The starting design was a nanobody directed at a cytotoxin, or possibly one domain of it, from an unclassified Candidatus Omnitrophota organism.

Target: MKNKKVVLSKTYEKAFARLPKEIREAAYEKIAFFLKDPSHPSLRVKKIKGTSYVWEMSVTMNYRITLQIGEDEVILRTTGTHDILRTR

Starting nanobody: QVQLQESGGGLVQAGDSLRLSCTTSGSSFSSYAMGWFRQAPGEEREFGASIQSNGILFYADSVKGRFTISRDNAKNTVYLQMNSLKAEDTAVYYCAAGRGAVGSSASYYDYWGQGTQVTVSS

Structure prediction before any mutation:
Amino acid sequence: MKNKKVVLSKTYEKAFARLPKEIREAAYEKIAFFLKDPSHPSLRVKKIKGTSYVWEMSVTMNYRITLQIGEDEVILRTTGTHDILRTR
Amino acid sequence: QVQLQESGGGLVQAGDSLRLSCTTSGSSFSSYAMGWFRQAPGEEREFGASIQSNGILFYADSVKGRFTISRDNAKNTVYLQMNSLKAEDTAVYYCAAGRGAVGSSASYYDYWGQGTQVTVSS
């Protein structure tokens, strides 16, 4: 398991706290799955255009996490609905 | 039922290191996520770090690179190695345990220790 260290930005922590409970639980499961198998199709991981290290993955159909993938760690940037993507 | 006891707190100088320990009682230690939270006077309890039962480590950005969480399942103990301490790290540090994928949210931790004081003088 590469990159099993996860750093939580303040922006992510605040956004995560606003998620519905079921989505918070799903987010933790998807983070664990991402660390084990980041290329699995169900995660729908894709690079955000215009960056070399910022990615988006699906938590559910409507909810996403944006993250940075480094050599030693994964930094969670924010989370929420589609609207996060429109404001980037 | 799980009981948690923190130890290793104290008064140190800025720049120093300190290692906290938290020993658990009860069965199934290896199945719990373990976390360290801290609370400065007049502030809300803040997430520091956690280690999940599957080995995933979570860190608040404010302590990343300075704090390291680890666990020893044979000794039912979780540790927090705190390096390069700053005055801002002064707080009561709490050990917490929870089931499942709890991460940084205090509401997911079911069991809490009584806390150990860390004071960093400059």
């Amino acid at each position: 398991m590469k990159n099993k260290k996860v750093v939580l930005s303040k922006t992510y922590e605040k956004a995560f706290a606003r998620l519905p409970k079921e989505i918070r639980e799903a987010a933790y499961e998807k983070i664990a799955f991402f660390l084990k198998d980041p290329s699995h199709p169900s995660l729908r991981v894709k690079k955000i255009k215009g960056t070399s290290y910022v990615w988006e993955m699906s938590v559910t159909m409507n909810y996403r996490i944006t993250l940075q993938i480094g050599e030693d760690e994964v930094i969670l940037r924010t989370t929420g609905t589609h609207d996060i993507l429109r404001t980037r | 039922q799980v009981q948690l006891q923190e130890s290793g707190g104290g008064l140190v100088q800025a720049g120093d290191s300190l290692r906290l320990s938290c020993t658990t009682s009860g069965s199934s230690f290896s199945s719990y996520a373990m976390g360290w939270f801290r609370q400065a006077p007049g502030e809300e309890r803040e997430f520091g770090a956690s280690i999940q039962s599957n080995g995933i480590l979570f860190y608040a950005d404010s302590v990343k690179g300075r704090f390291t969480i680890s666990r020893d399942n044979a000794k039912n103990t979780v540790y927090l190695q705190m390096n390069s301490l700053k005055a801002e790290d002064t707080a009561v540090y709490y050990c917490a345990a929870g089931r499942g994928a709890v991460g940084s949210s205090a509401s997911y931790y079911d069991y809490w220790g009584q806390g150990t004081q860390v004071t960093v003088s400059s």

Every structure and outcome here was computed, and none was measured. Residues are numbered sequentially along each chain, not by an antibody scheme.

The binder's CDR2 lay along a target strand, with Leu57, Tyr59 and framework Asp61 making backbone hydrogen bonds to the stretch from target Lys4 to Leu8. Binder Phe47, Ile56 and Phe58 packed on that strand and a neighboring helix, while Glu46 and Lys64 formed salt bridges with target Lys10 and Glu73. From CDR3, Ala101 touched target Tyr28 and Tyr108 hydrogen-bonded to target Arg24. This design was the first baseline, the best so far, on which variants were built and against which they were judged.

## Variant 1

The binder received histidine in place of Phe58, leucine in place of Tyr59 and lysine in place of Tyr108. Phe58 had packed on target Val6, Leu8 and Tyr28, Tyr59 on target Lys5, and Tyr108 had bonded to target Arg24. The variant was predicted to bind much more weakly. No reliable pose emerged, but polar histidine plausibly suited the hydrophobic patch poorly.

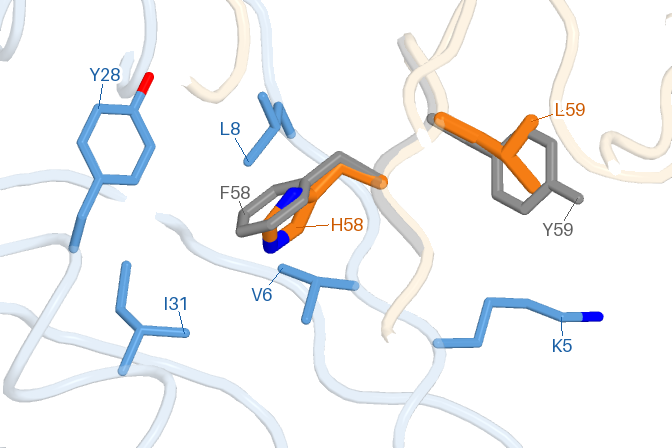
Binder His58 and Leu59 laid onto the baseline pose near target Lys5, Val6, Leu8 and Tyr28, with old side chains gray, new ones orange and target residues blue. Here and below, any dashes link polar atoms that lie close in one sampled model; a bond that most other predictions lack is treated as absent in the text.

## Variant 2

CDR3 took leucine in place of Val102, arginine in place of Gly103 and glycine in place of Ser104. Val102 had grazed target Tyr28, Ser104 had grazed target Leu8 and Glu13, and Gly103 had no steady partner. A much weaker binder was expected. Leu102 packed on target Tyr28 and Arg103 on target Phe16, so the added contacts did not explain the loss.

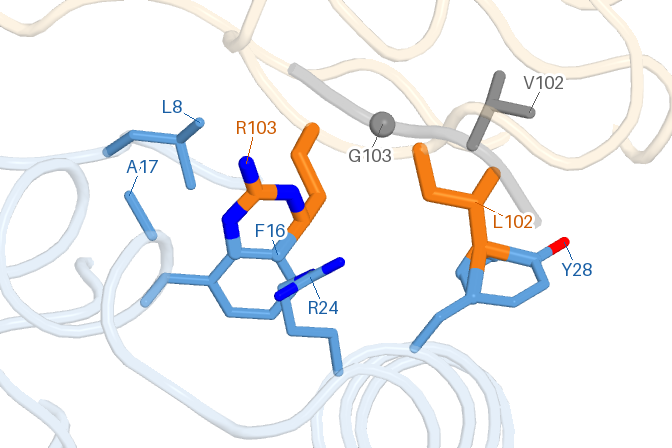
Binder Arg103 and Leu102 near target Phe16, Arg24 and Tyr28.

## Variant 3

Next came tryptophan in place of Asn54, leucine in place of Phe58 and asparagine in place of Ser105. Asn54 had brushed target Ala32, Phe58 had covered the hydrophobic patch, and Ser105 had no lasting contact. Predicted binding was far weaker. The complex could not be modelled with confidence; losing the ring at 58 was one possible cause.

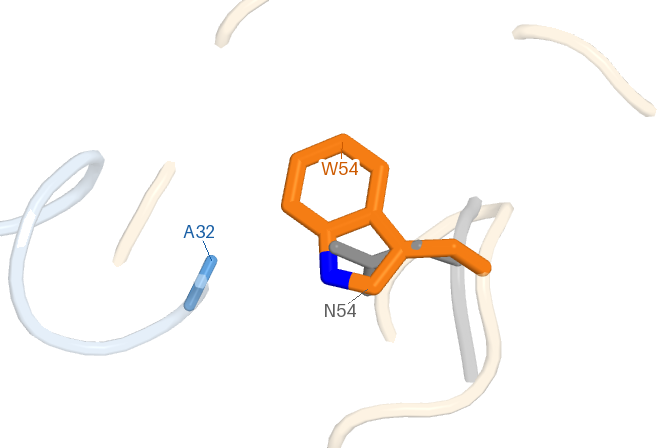
Binder Trp54 laid onto the baseline pose near target Ala32.

## Variant 4

This variant had tyrosine in place of Leu57, tyrosine in place of Phe58 and histidine in place of Tyr59, changing the segment that lay against target Lys4 to Leu8. It was expected to be a much weaker binder. With no dependable pose, disturbed strand pairing could only be suspected.

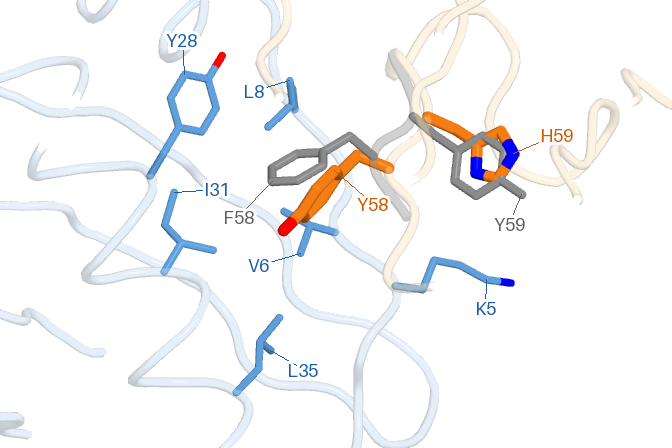
Binder Tyr58 and His59 laid onto the baseline pose near target Lys5, Val6, Leu8 and Tyr28.

## Variant 5

The replacements were phenylalanine in place of Gln52, leucine in place of Gly100 and phenylalanine in place of Tyr108. Only Tyr108 had held a steady partner, target Arg24. The design was predicted to bind far more weakly, and its placement was uncertain. Phenylalanine lacks tyrosine's hydrogen-bonding hydroxyl, but either other replacement could have been responsible.

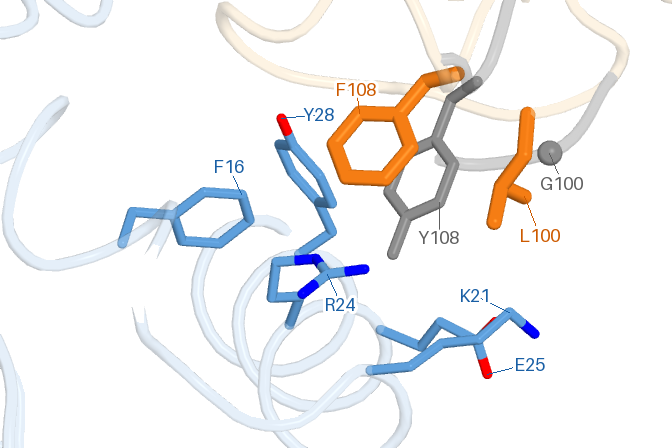
Binder Phe108 and Leu100 laid onto the baseline pose near target Lys21, Arg24 and Glu25.

## Variant 6

Valine in place of Ile56 was combined with phenylalanine in place of Gly103 and tyrosine in place of Ser105. Ile56 had packed on target Ala32 and Leu35; the others had no steady contacts. The prediction was for much weaker binding.

The shorter Val56 kept only target Leu35. Phe103 packed on target Tyr28 and Ile31, and Tyr105 made a backbone hydrogen bond with that same tyrosine. However, binder Phe58 lost its contact with target Tyr28 and Glu46 lost its salt bridge, suggesting that the new rings displaced existing interactions.

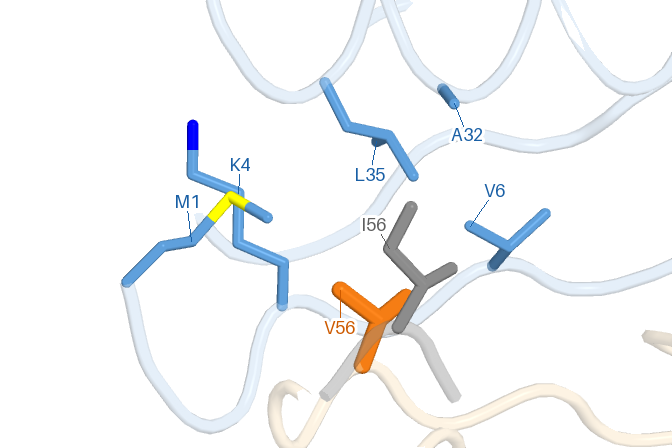
Binder Val56 near target Ala32 and Leu35.

## Variant 7

Here the binder carried glycine in place of Phe58, asparagine in place of Ser104 and aspartate in place of Tyr108. The old residues had respectively covered the hydrophobic patch, brushed target Leu8 and Glu13, and bonded to target Arg24. This was expected to be a far weaker binder. No trustworthy pose was found, though removing the whole side chain at 58 probably left a cavity.

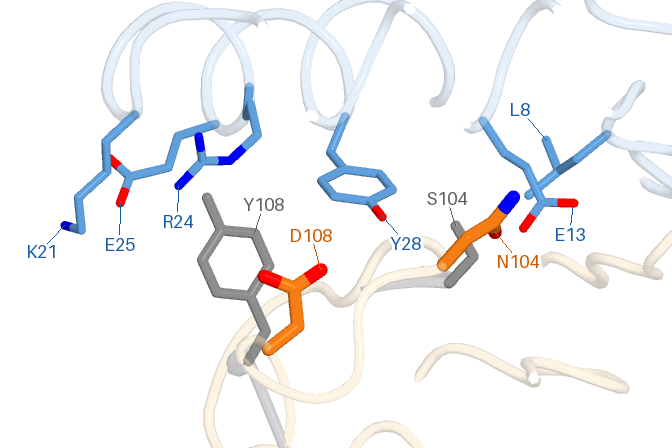
Binder Asp108 and Asn104 laid onto the baseline pose near target Glu13, Lys21 and Arg24.

## Variant 8

Glutamate in place of Leu57 accompanied leucine in place of Gly103 and proline in place of Ser105. Leu57 had paired with the backbone of target Lys4 and Val6, while the other two lacked steady partners. The variant was predicted to bind more tightly, and it became the baseline with all three replacements.

Glu57 kept the backbone bond to target Val6. Leu103 packed on target Phe16 and Tyr28, and Pro105 on target Phe16 and Ala17. Binder Phe47, Ala101 and Tyr108 also gained contacts, with target Glu13, Glu25 and Ala17 respectively. Proline may have stiffened CDR3 against the helices, and glutamate may have suited the nearby target lysines, but neither was tested alone.

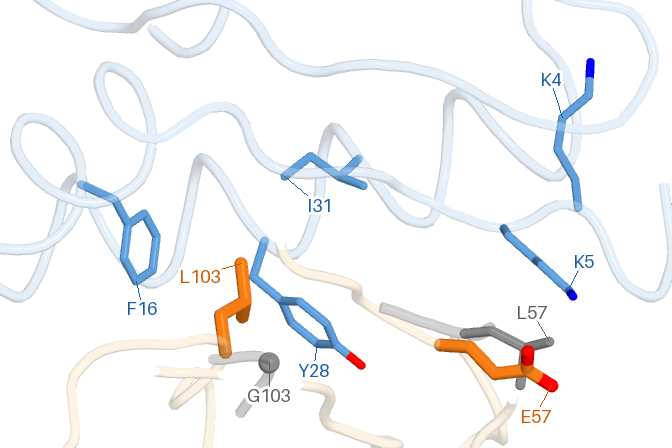
Binder Glu57 and Leu103 near target Lys4, Lys5, Phe16 and Tyr28.

## Variant 9

The new baseline received threonine in place of Ser28, arginine in place of Gly100 and glycine in place of Leu103. Only Leu103 had made steady contacts, with target Phe16 and Tyr28. The result was expected to be a stronger binder, and all three replacements were carried forward.

Arg100 formed a salt bridge with target Glu25, despite lying near the like charge of target Lys21. Thr28 and Gly103 had no steady partners, but binder Val102 now reached target Phe16, and Glu57 regained its bond to target Lys4 and packed on Lys5. A few packing contacts were lost, including Pro105 on target Ala17. The salt bridge plausibly helped, and the leucine at 103 was evidently dispensable in this combination.

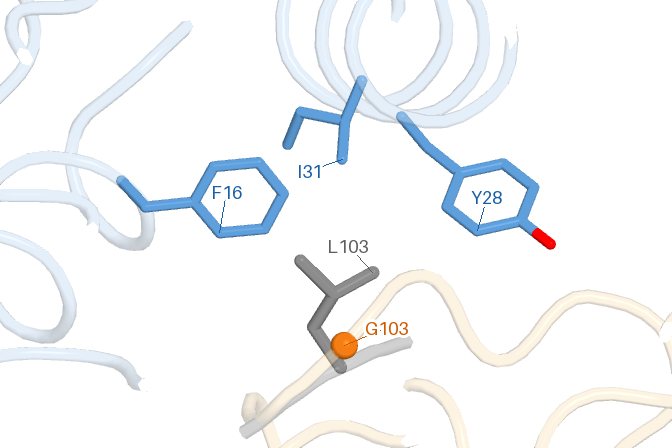
The change from Leu103 to glycine in the binder, near target Phe16, Tyr28 and Ile31.

## Variant 10

This design had tryptophan in place of Phe58, phenylalanine in place of Tyr59 and glycine in place of Ser104. The aromatic pair had rested on target Lys5, Val6, Leu8 and Tyr28, and Ser104 by now packed on target Glu13. It was predicted to bind much more weakly.

Both rings kept those contacts, and Trp58 added target Ile31, but Gly104 lost target Glu13. Binder Asn54 and Glu57 also lost hydrogen bonds to target Tyr28 and Lys4, perhaps because the larger ring shifted CDR2.

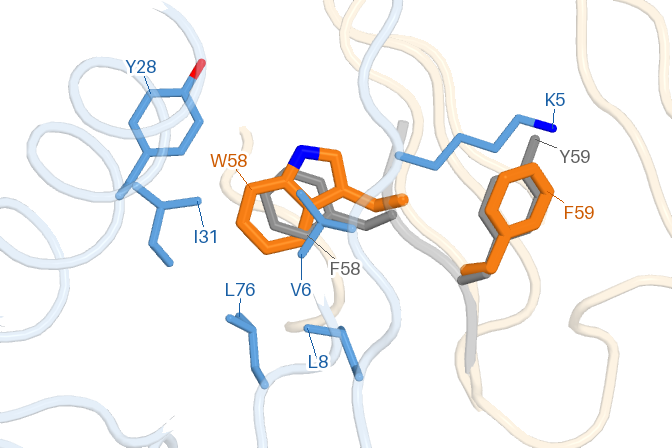
Binder Trp58 and Phe59 near target Lys5, Val6, Leu8, Tyr28 and Ile31.

## Variant 11

CDR2 took threonine in place of Gly55, tyrosine in place of Phe58 and histidine in place of Tyr59. Gly55 had grazed target Lys4, and the two rings had packed along the target strand, Phe58 also meeting target Tyr28. Much weaker binding was predicted. Thr55 and His59 preserved the old contacts, whereas Tyr58 exchanged target Tyr28 for Ile31. Its hydroxyl may have fitted poorly in the nonpolar site.

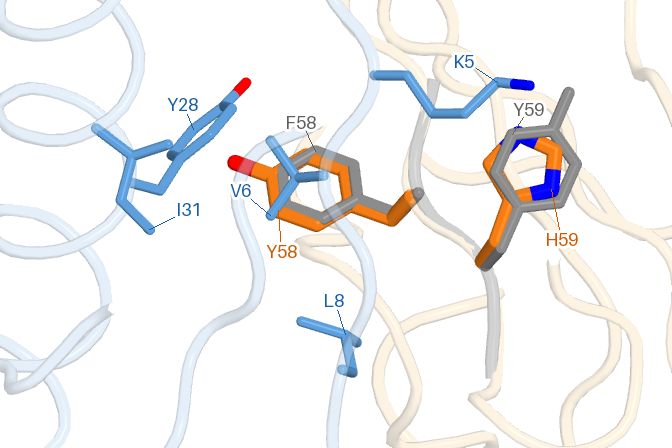
Binder Tyr58 and His59 near target Lys5, Val6, Leu8, Tyr28 and Ile31.

## Variant 12

The replacements were leucine in place of Ile56, isoleucine in place of Glu57 and leucine in place of Phe58. The originals had touched, in order, the target's Ala32 and Leu35, its Lys4 to Val6, and its hydrophobic patch. The variant was expected to be a far weaker binder.

Leu58 retained its partners, but Leu56 moved to target Ile31 and Ile57 lost the backbone bonds. Binder Gln52 and Asn54 both let go of target Tyr28. Hydrophobicity apparently could not substitute for shape and strand pairing.

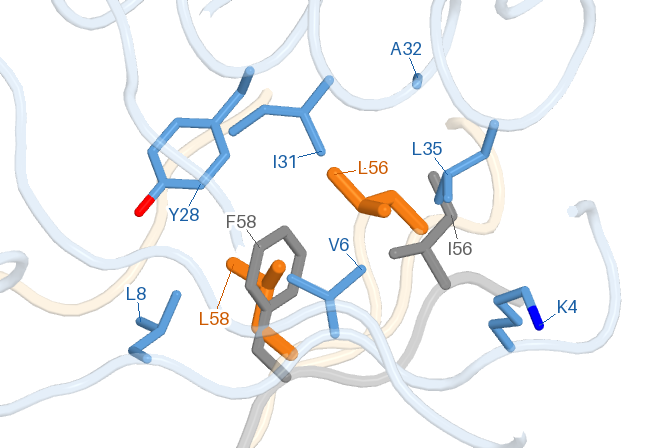
Binder Leu56 and Leu58 near target Val6, Leu8, Tyr28, Ile31 and Leu35.

## Variant 13

Glutamine in place of Asn54 joined methionine in place of Pro105 and arginine in place of Tyr108. The old residues had contacted target Tyr28, Phe16 and Arg24 respectively. The prediction was a much weaker binder.

Met105 still packed on target Phe16, but Gln54 lost the hydrogen bond, and Arg108 lay against target Glu25 and Tyr28, possibly repelled by target Arg24. The salt bridge from binder Glu46 also disappeared.

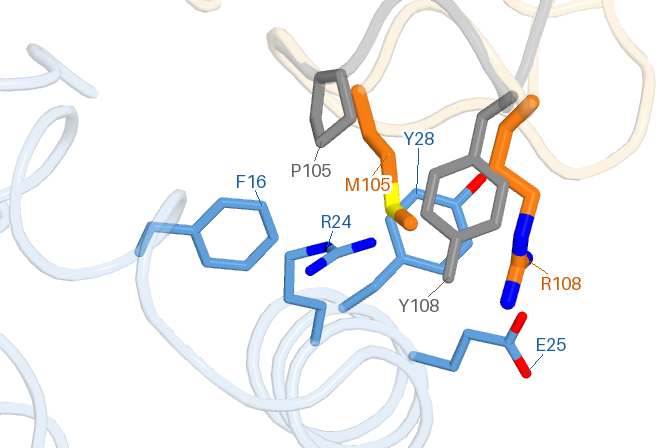
Binder Arg108 and Met105 near target Phe16, Arg24, Glu25 and Tyr28, with the old binder laid onto the new pose.

## Variant 14

The binder received arginine in place of Gly55, tryptophan in place of Tyr59 and aspartate in place of Tyr108. These positions had respectively grazed target Lys4, paired with the target strand and bonded to target Arg24. Predicted binding was essentially unchanged, and the baseline stayed.

Arg55 still only brushed target Lys4. Trp59 kept the backbone bonds while trading target Lys5 for Val7, and Asp108 formed salt bridges with target Lys21 and Arg24. Aspartate was thus tolerable here, hinting that the loss in variant 7 arose at another position.

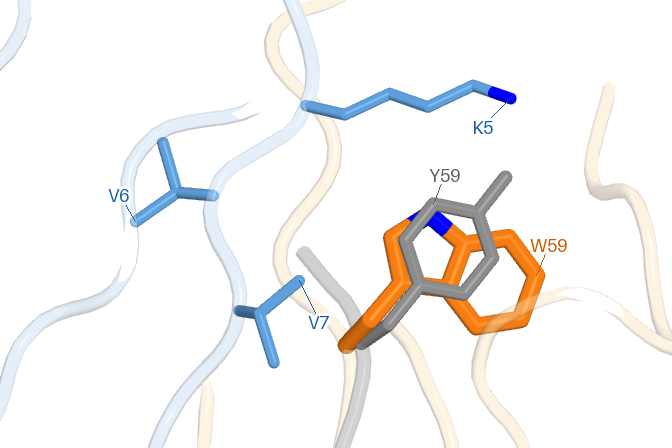
Binder Trp59 near target Lys5, Val6 and Val7.

## Variant 15

This variant carried alanine in place of Glu57, arginine in place of Phe58 and proline in place of Ser104. The originals had engaged the target's strand, hydrophobic patch and Glu13 respectively. It was predicted to bind far more weakly. No credible pose resulted; burying a charge beside target Val6 and Leu8 would probably have been costly.

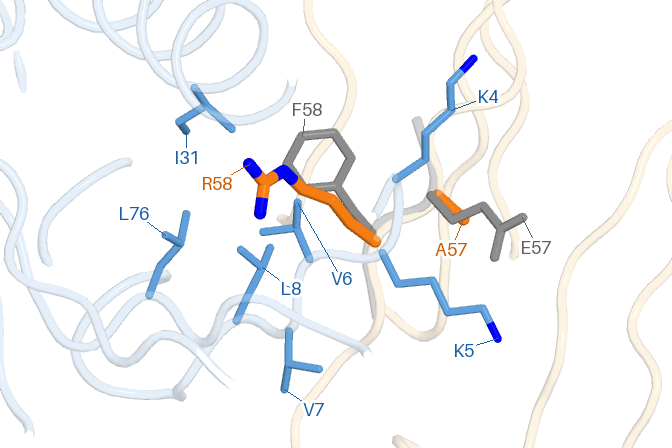
Binder Arg58 and Ala57 laid onto the baseline pose near target Lys4, Lys5, Val6 and Leu8.

## Variant 16

Valine in place of Gly55 came with methionine in place of Ile56 and phenylalanine in place of Pro105. Gly55 had brushed target Lys4, Ile56 had packed on target Ala32 and Leu35, and Pro105 on target Phe16. A much weaker binder was expected.

Val55 gained nothing, Met56 added target Tyr28, and Phe105 added target Ala17 and Arg24. Meanwhile, binder Asn54 lost its bond to target Tyr28 and Tyr108 its packing on target Arg24, suggesting that the larger side chains crowded their neighbors.

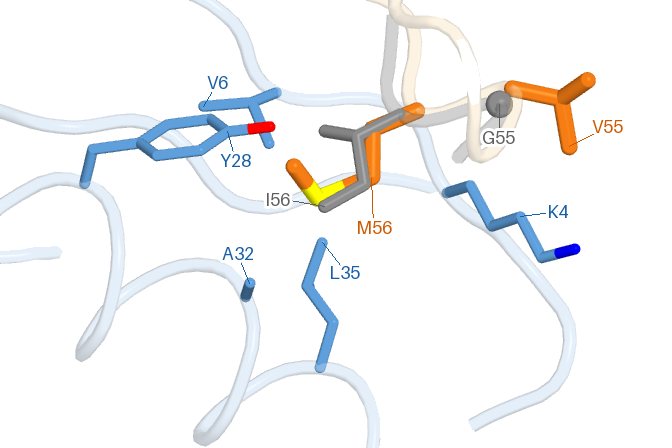
Binder Met56 and Val55 near target Lys4, Tyr28, Ala32 and Leu35.

## The best design and what the target favored

Variant 9 was the best overall, predicted to bind much more tightly than the start through a confidently modelled interface. It differed from the starting nanobody at Thr28, Glu57, Arg100 and Pro105.

Final nanobody: QVQLQESGGGLVQAGDSLRLSCTTSGSTFSSYAMGWFRQAPGEEREFGASIQSNGIEFYADSVKGRFTISRDNAKNTVYLQMNSLKAEDTAVYYCAAGRRAVGSPASYYDYWGQGTQVTVSS

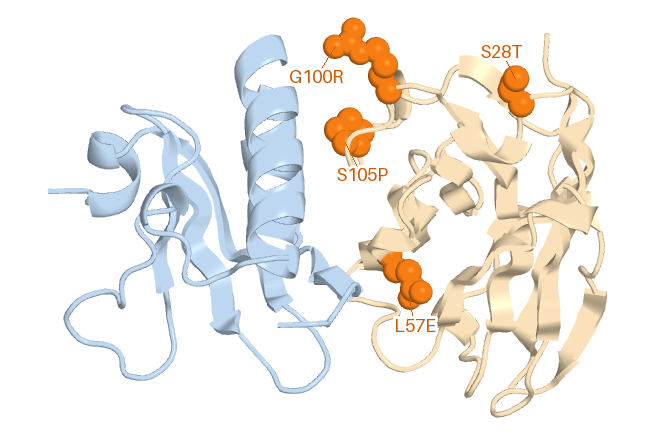
The final complex, with the target pale blue, the binder pale orange and side chains that differ from the start as orange spheres.

The predictions favored backbone pairing of binder positions 57, 59 and 61 with the target strand, supported by phenylalanine at 58 on target Val6, Leu8 and Tyr28 and isoleucine at 56 on target Ala32 and Leu35. Every variant that changed 56 or 58 was predicted to bind much more weakly, as were those that changed Asn54 or Ser104, although other replacements always came along. Position 59 accommodated tyrosine or tryptophan.

Around this core, the favored design placed compact Val102 and Pro105 on target Phe16, a small polar Asn54 at target Tyr28, and the complementary charges of Glu46 and Arg100 against target Lys10 and Glu25. Position 108 accepted tyrosine or, in one combination, aspartate beside target Arg24. The predictions argued against positive charge at 108, polar or resized side chains at 58, and added bulk that won new contacts at the expense of existing hydrogen bonds and salt bridges.